Scientist: The target is a bacterial RelE/ParE family toxin from a type II toxin-antitoxin system: MVQVHISRPAEADLEHIFAVSLERWGEDGRARYLALVKAAFHAIASDPKGPTTRDRSALLAGTRSLHLRHVPGDHRVRDPVHVIFYRAGRASVEIVRVLHERMDPGDHLPRPSSRRRARRR

The starting binder is a nanobody: QLQLVESGGGLVQAGGSLRLSCTASGSTSRMGWFRQGPGKEREFVASIFISIGLDYYADSVKGRFTISRDNAKNTLYLQMNSLKSEDTAVYYCAAVAWSSPNSRLSHWGKGTRVTVSS

Folding the sequences together gives this model.
């Protein structure tokens, strides 16, 4: 099982998601959604290219996604609506963003030309 | 420069408990524990992503070890219960500086030795 890293944008996404869950469903709802996200990270780290994940290279090279509705087990979260975008490496996976399913991921993932110039340093 | 100081290692009998501490000299976004047993490669034990309160454990320690943090003291703890001889290792604290662009652990303490005797 590989290590999990979370980008700063993904960390901010999760902060917002958990704040909303707490506001709408109380601490119990926040805890259940957090447990679901942990289970998703475990699934990604165990099998980064598993059958419930999608190749998202058309959006950003090397990127995959896992919809939280496809995480196995009884997580007691009705209709989870978030999609985890990540990149898999040899020893680790990096969580790139965690986006609501209604969001257009092309508007929220790094743009290749902008990111390539920023990464030249 | 962010510095990490571990403490709390020692000799303990199998089935016993021990609590490790790690104090960071500055703000961190993630802290965690790794260990290296005799003749083994360093392995992940547990980490916490501080802003979201997400704790994450290696399968080998889940249910026995608990990671926690005192934000006021910039101190990370590892409570180790039901210790086994296979838990014998040097335990390293690791951290990500708050300014880092990602959560990759980049700062390391010098380690604290834990020996579990049968």
């Amino acid at each position: 099982m590989v290590q999990v890293h979370i980008s700063r944008p993904a960390e901010a996404d999760l902060e917002h998601i958990f704040a909303v869950s707490l506001e709408r469903w109380g601490e119990d709802g926040r805890a259940r959604y957090l447990a679901l996200v942990k289970a998703a990270f475990h699934a990604i780290a165990s099998d980064p290219k598993g059958p419930t994940t999608r190749d998202r290279s058309a959006l950003l090279a090397g990127t995959r996604s896992l919809h939280l509705r496809h995480v196995p087990g009884d997580h007691r979260v009705r209709d989870p609506v978030h999609v985890i975008f990540y990149r898999a490496g040899r020893a680790s996976v990096e969580i790139v963003r965690v986006l609501h399913e209604r969001m257009d991921p092309g508007d929220h993932l790094p743009r290749p030309s902008s990111r390539r110039r920023a990464r030249r340093r | 420069q962010l510095q990490l100081v571990e403490s709390g290692g020692g000799l303990v009998q199998a089935g016993g408990s021990l609590r490790l501490s790690c104090t960071a000299s500055g703000s961190t976004s993630r802290m965690g524990w790794f260990r290296q047993g005799p003749g083994k490669e360093r392995e992940f034990v547990a980490s916490i992503f501080i802003s979201i309160g997400l704790d994450y454990y290696a399968d080998s320690v889940k249910g026995r070890f608990t990671i926690s943090r005192d934000n006021a003291k910039n101190t990370l703890y590892l409570q180790m219960n039901s210790l086994k001889s296979e838990d014998t290792a040097v335990y390293y604290c690791a951290a990500v500086a708050w300014s880092s662009p990602n959560s990759r652990l980049s700062h390391w303490g010098k380690g604290t030795r834990v020996t579990v005797s049968s």

Where do they meet?

Colleague: The site spans a target strand, Q3 to I6, and helical surfaces bearing R8, E11, E15, F18, K38, F41 and H42. Numbering is sequential along each chain, with no antibody scheme. All structures and outcomes here are computed, and none is measured.

Scientist: The first trial is R104G. What happens?

Colleague: Binder R104 lies against target H5 and hydrogen-bonds to it and S92. The predicted effect is strongly negative. The glycine variant has no reliable pose, perhaps because it loses those contacts and loosens the loop.

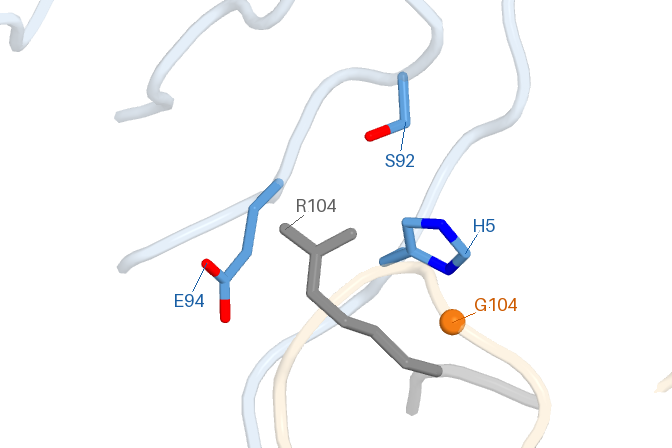
R104G laid onto the earlier pose near target H5, S92 and E94, with the old side chain gray, the new residue orange and target residues blue. In every panel, a dashed line is a polar contact in that particular model; the text goes by what most predictions agree on, which may be fewer bonds.

Scientist: And D55G?

Colleague: Binder D55 forms a salt bridge with target K38. The modelled interaction gets much weaker. No convincing complex emerges, suggesting that the charge pair helps anchor the nanobody.

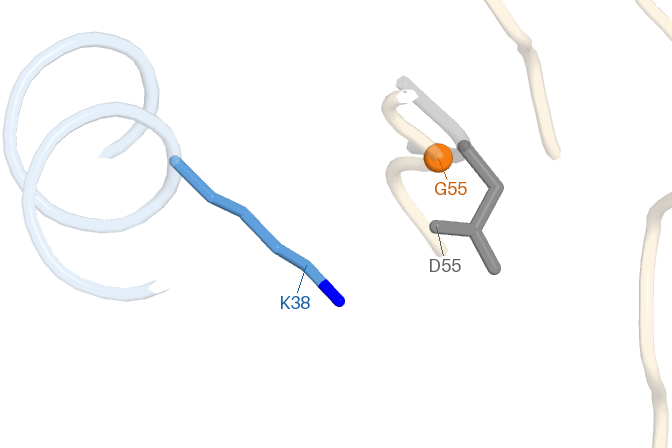
D55G beside target K38.

Scientist: What about S51Y?

Colleague: Binder S51 touches and hydrogen-bonds to target E15. The substitution is predicted to be deleterious. Tyrosine keeps the packing without the bond, and contacts with target M1 and H42 disappear elsewhere. A ring may suit this acidic patch poorly.

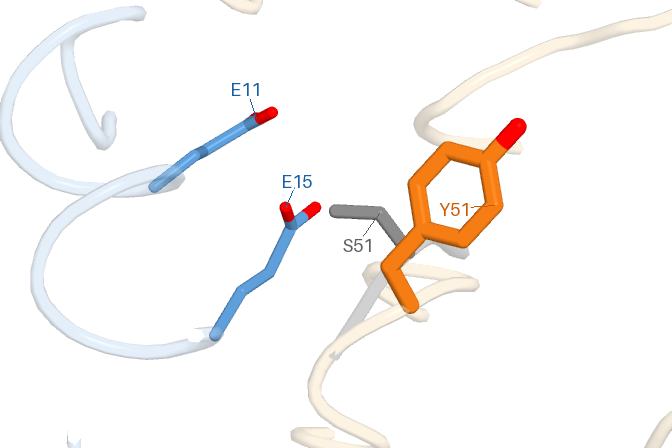
S51Y near target E11 and E15.

Scientist: How does N102E fare?

Colleague: Binder N102 only grazes target R8. The predicted effect is strongly negative. With no dependable pose for the variant, contacts cannot explain why.

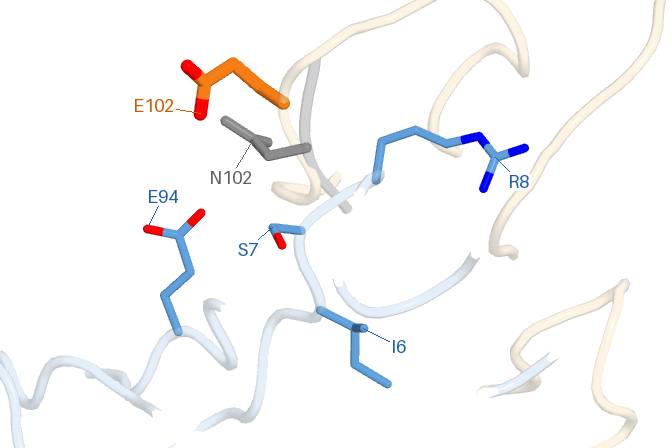
N102E with target I6, S7, R8 and E94.

Scientist: And S29Y?

Colleague: Binder S29 hydrogen-bonds to target R8. The modelled interaction gets weaker. Tyrosine rests against R8 instead, and other contacts rearrange, so the small hydrogen-bonding residue seems a better fit.

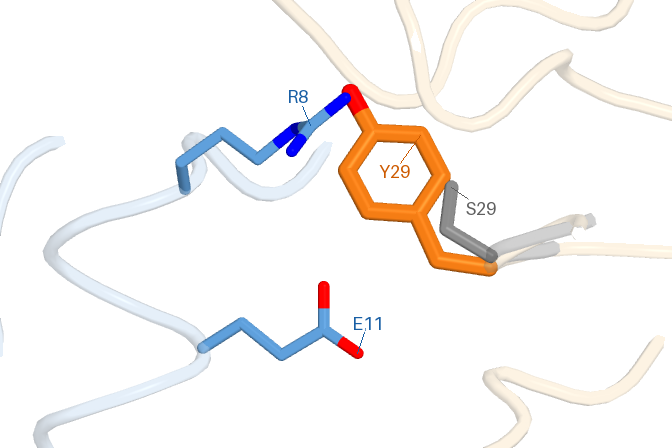
S29Y near target R8 and E11.

Scientist: What does L105V do?

Colleague: Binder L105 has marginal contact with target Q3. Valine is predicted to be highly deleterious. The pose becomes uncertain, which that faint contact does not explain.

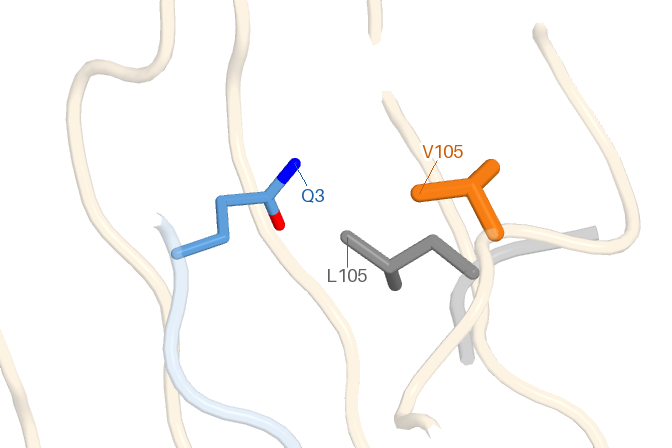
L105V laid onto the earlier pose beside target Q3.

Scientist: And S103V?

Colleague: Binder S103 nestles against target H5 and I6, hydrogen-bonding to the I6 backbone. The modelled interaction gets far weaker. The variant cannot be placed confidently; valine lacks the hydroxyl and may crowd the strand.

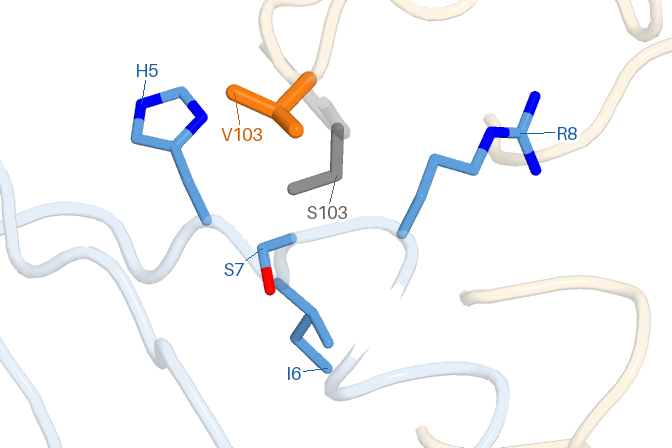
S103V with target H5, I6, S7 and R8.

Scientist: What about S51R?

Colleague: This again replaces the serine bonded to target E15, and it is predicted to be roughly neutral, so the start remains the current lead. Arginine forms a salt bridge with E15, possibly offset by lost contacts with target M1 and H42.

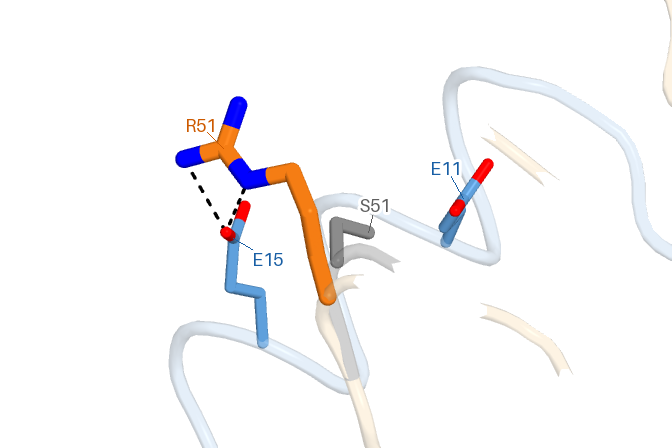
S51R near target E11 and E15.

Scientist: How does Y56W fare?

Colleague: Binder Y56 rests against target M1 and V4. The predicted effect is strongly positive, and this variant becomes the current lead. Tryptophan contacts target V4, F41 and H42 and hydrogen-bonds to the V2 backbone. Its larger ring probably fills the space between strand and helix, outweighing losses such as binder D59's bond to H42.

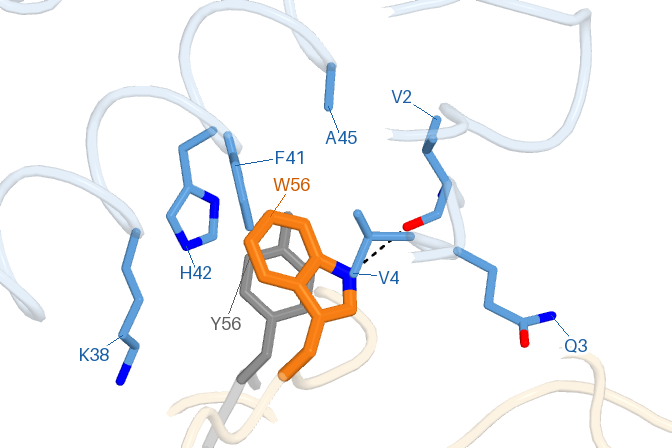
Y56W among target V2, V4, F41 and H42.

Scientist: With W56 in place, what does R30Y do?

Colleague: Binder R30 now hydrogen-bonds to target Q3, H5 and the V4 backbone. The modelled interaction gets much weaker. Tyrosine merely brushes V4, apparently adding rigid bulk without replacing the bonds.

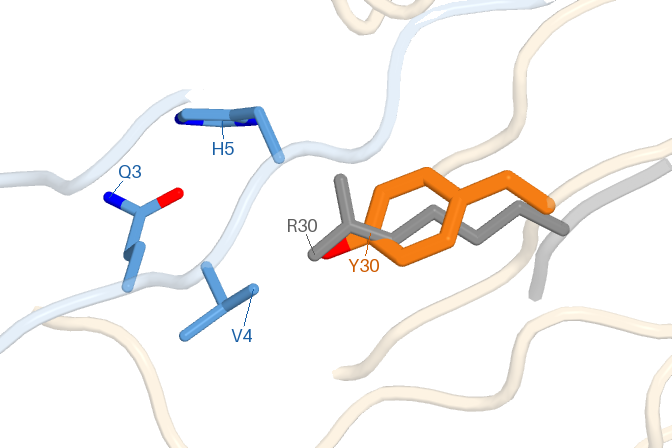
R30Y beside target Q3, V4 and H5.

Scientist: And R30K?

Colleague: The same arginine bonds are at stake, and the predicted effect is negative. Lysine retains only the bond to the target V4 backbone, suggesting that charge alone cannot stand in for arginine's branched set of donors.

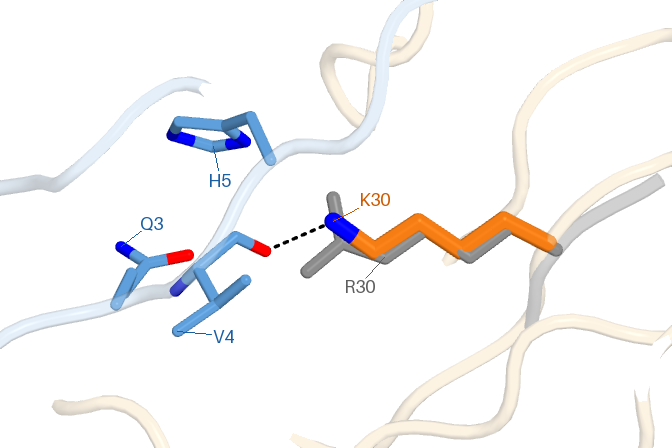
R30K beside target Q3, V4 and H5.

Scientist: What about S51K?

Colleague: Binder S51 still touches and hydrogen-bonds to target E15. Lysine is predicted to be beneficial and joins W56 in the current lead. It lies along E15, though close to positively charged target R8. Attraction to the acidic patch may outweigh that repulsion. Arginine is neutral in the starting design, so shape or background probably matters too.

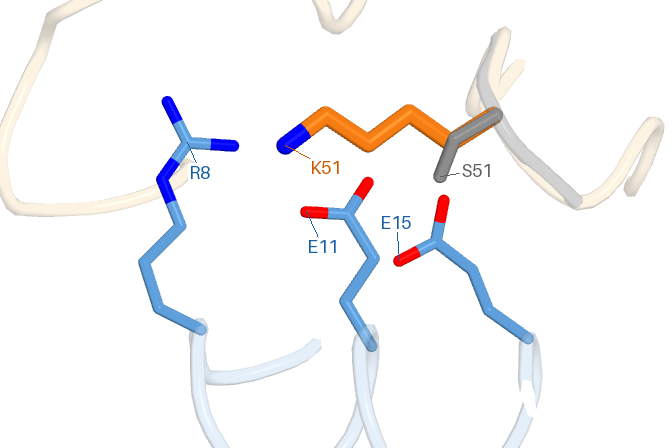
S51K near target R8, E11 and E15.

Scientist: And V96Y?

Colleague: Binder V96 scarcely reaches target R8. The predicted effect is strongly negative. Tyrosine finds no lasting contact, while binder S29 loses its bond to R8 and binder R30 its bonds to target Q3 and H5. The ring may displace its neighbours.

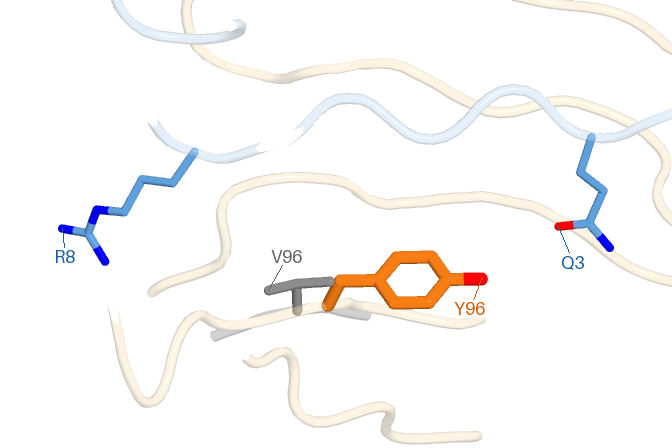
V96Y with target Q3 and R8.

Scientist: What happens with W56Y?

Colleague: Binder W56 bonds to the target V2 backbone and contacts Q3, V4, F41 and H42. The modelled interaction gets far weaker, so tryptophan stays. Tyrosine returns to touching target M1 and V4, supporting the idea that the bond and the reach to the helix matter.

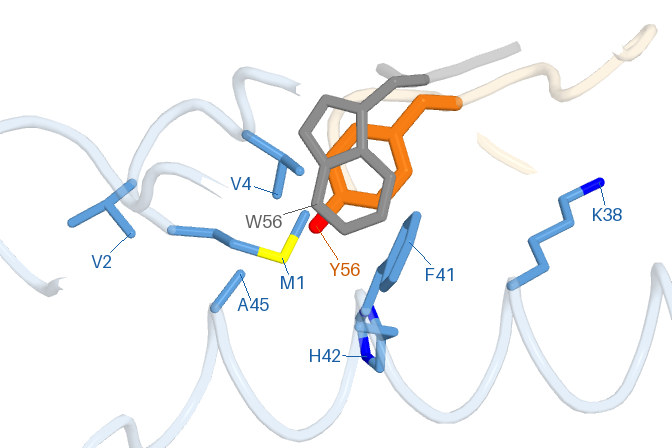
W56Y among target M1, V2, V4, F41 and H42.

Scientist: And R30V?

Colleague: Binder R30 bonds to target Q3, H5 and the V4 backbone. The modelled interaction gets stronger, and V30 enters the current lead. Valine only skims target E11, but binder F34 gains contact with target Q3 and binder S103 with target R8, while binder F49 leaves H5. A compact residue may let its neighbours settle in a way that tyrosine and lysine do not; valine's own contacts don't explain the gain.

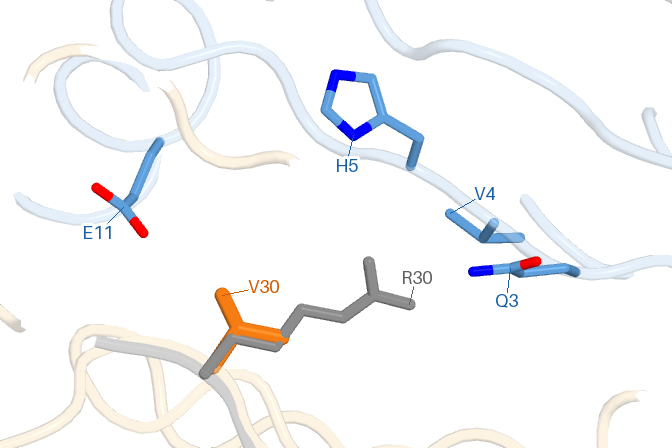
R30V with target Q3, V4, H5 and E11.

Scientist: How does R104L fare?

Colleague: In the current lead, R104 lies against target H5 and forms a salt bridge with target E94. The substitution is predicted to be deleterious. Leucine keeps the H5 contact but loses the bridge, and binder S103 parts from target R8. Taken with glycine's result, this suggests that both packing and charge contribute.

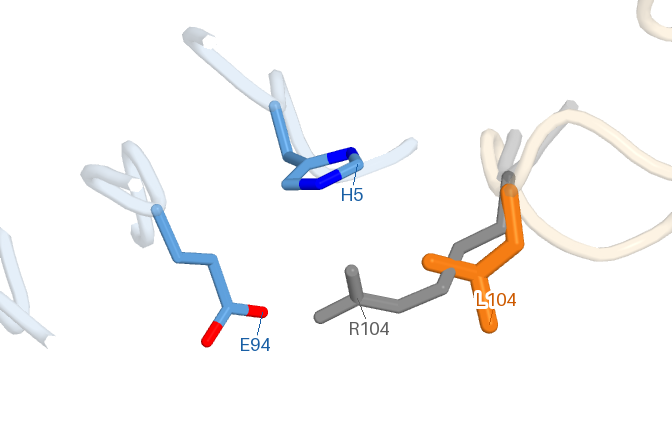
R104L beside target H5 and E94.

Scientist: And K51F?

Colleague: Binder K51, still near target R8, now touches E11 and E15 and forms a salt bridge with E11. The predicted effect is strongly negative. Phenylalanine keeps only the packing against E11, and binder S103 again loses R8. As with tyrosine, an uncharged ring seems a poor partner for these glutamates.

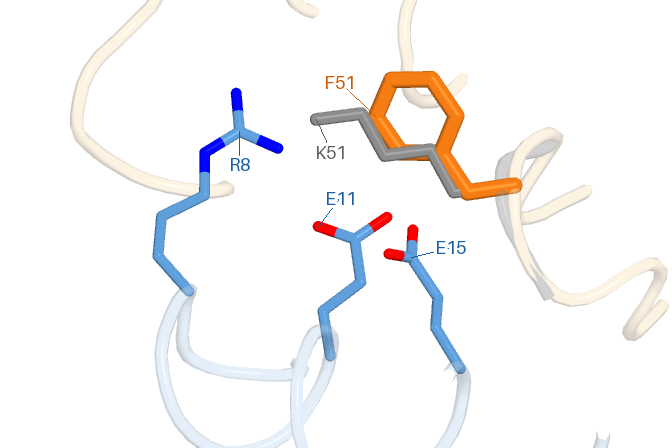
K51F near target R8, E11 and E15.

Scientist: Which design ranks best overall?

Colleague: R30V/S51K/Y56W, with a confidently predicted interface and a modelled interaction far stronger than the start's: QLQLVESGGGLVQAGGSLRLSCTASGSTSVMGWFRQGPGKEREFVASIFIKIGLDWYADSVKGRFTISRDNAKNTLYLQMNSLKSEDTAVYYCAAVAWSSPNSRLSHWGKGTRVTVSS

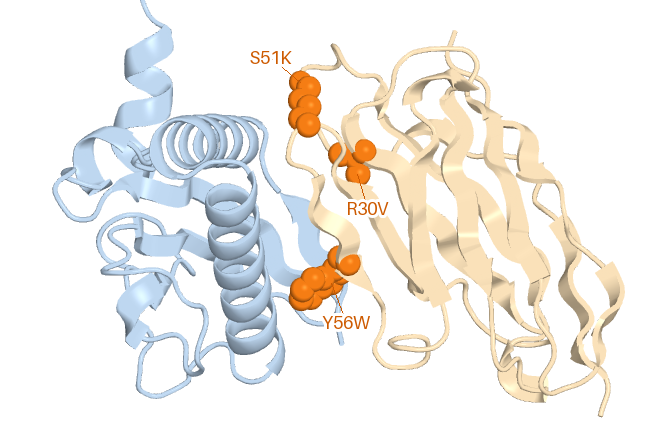
The final complex, with the target pale blue, the binder pale orange and the R30V/S51K/Y56W side chains as orange spheres.

Scientist: So what does this target want from a binder?

Colleague: The predictions favor tryptophan at binder position 56, spanning target V4, F41 and H42, and three complementary charges: binder K51 with target E11, binder D55 with target K38, and binder R104 with target E94. They also favor small hydrogen-bonding serines at binder positions 29 and 103, facing target R8 and the I6 backbone, and a compact valine at 30. Binder F49, I52 and L54 supply hydrophobic packing, though no trial varies them.

The predictions argue against the aromatic rings tried at binder positions 29, 30, 51 and 96, and against glycine at 55 or 104. They also favor keeping binder V96, N102 and L105, since a residue that hardly contacts the target can still be costly to change.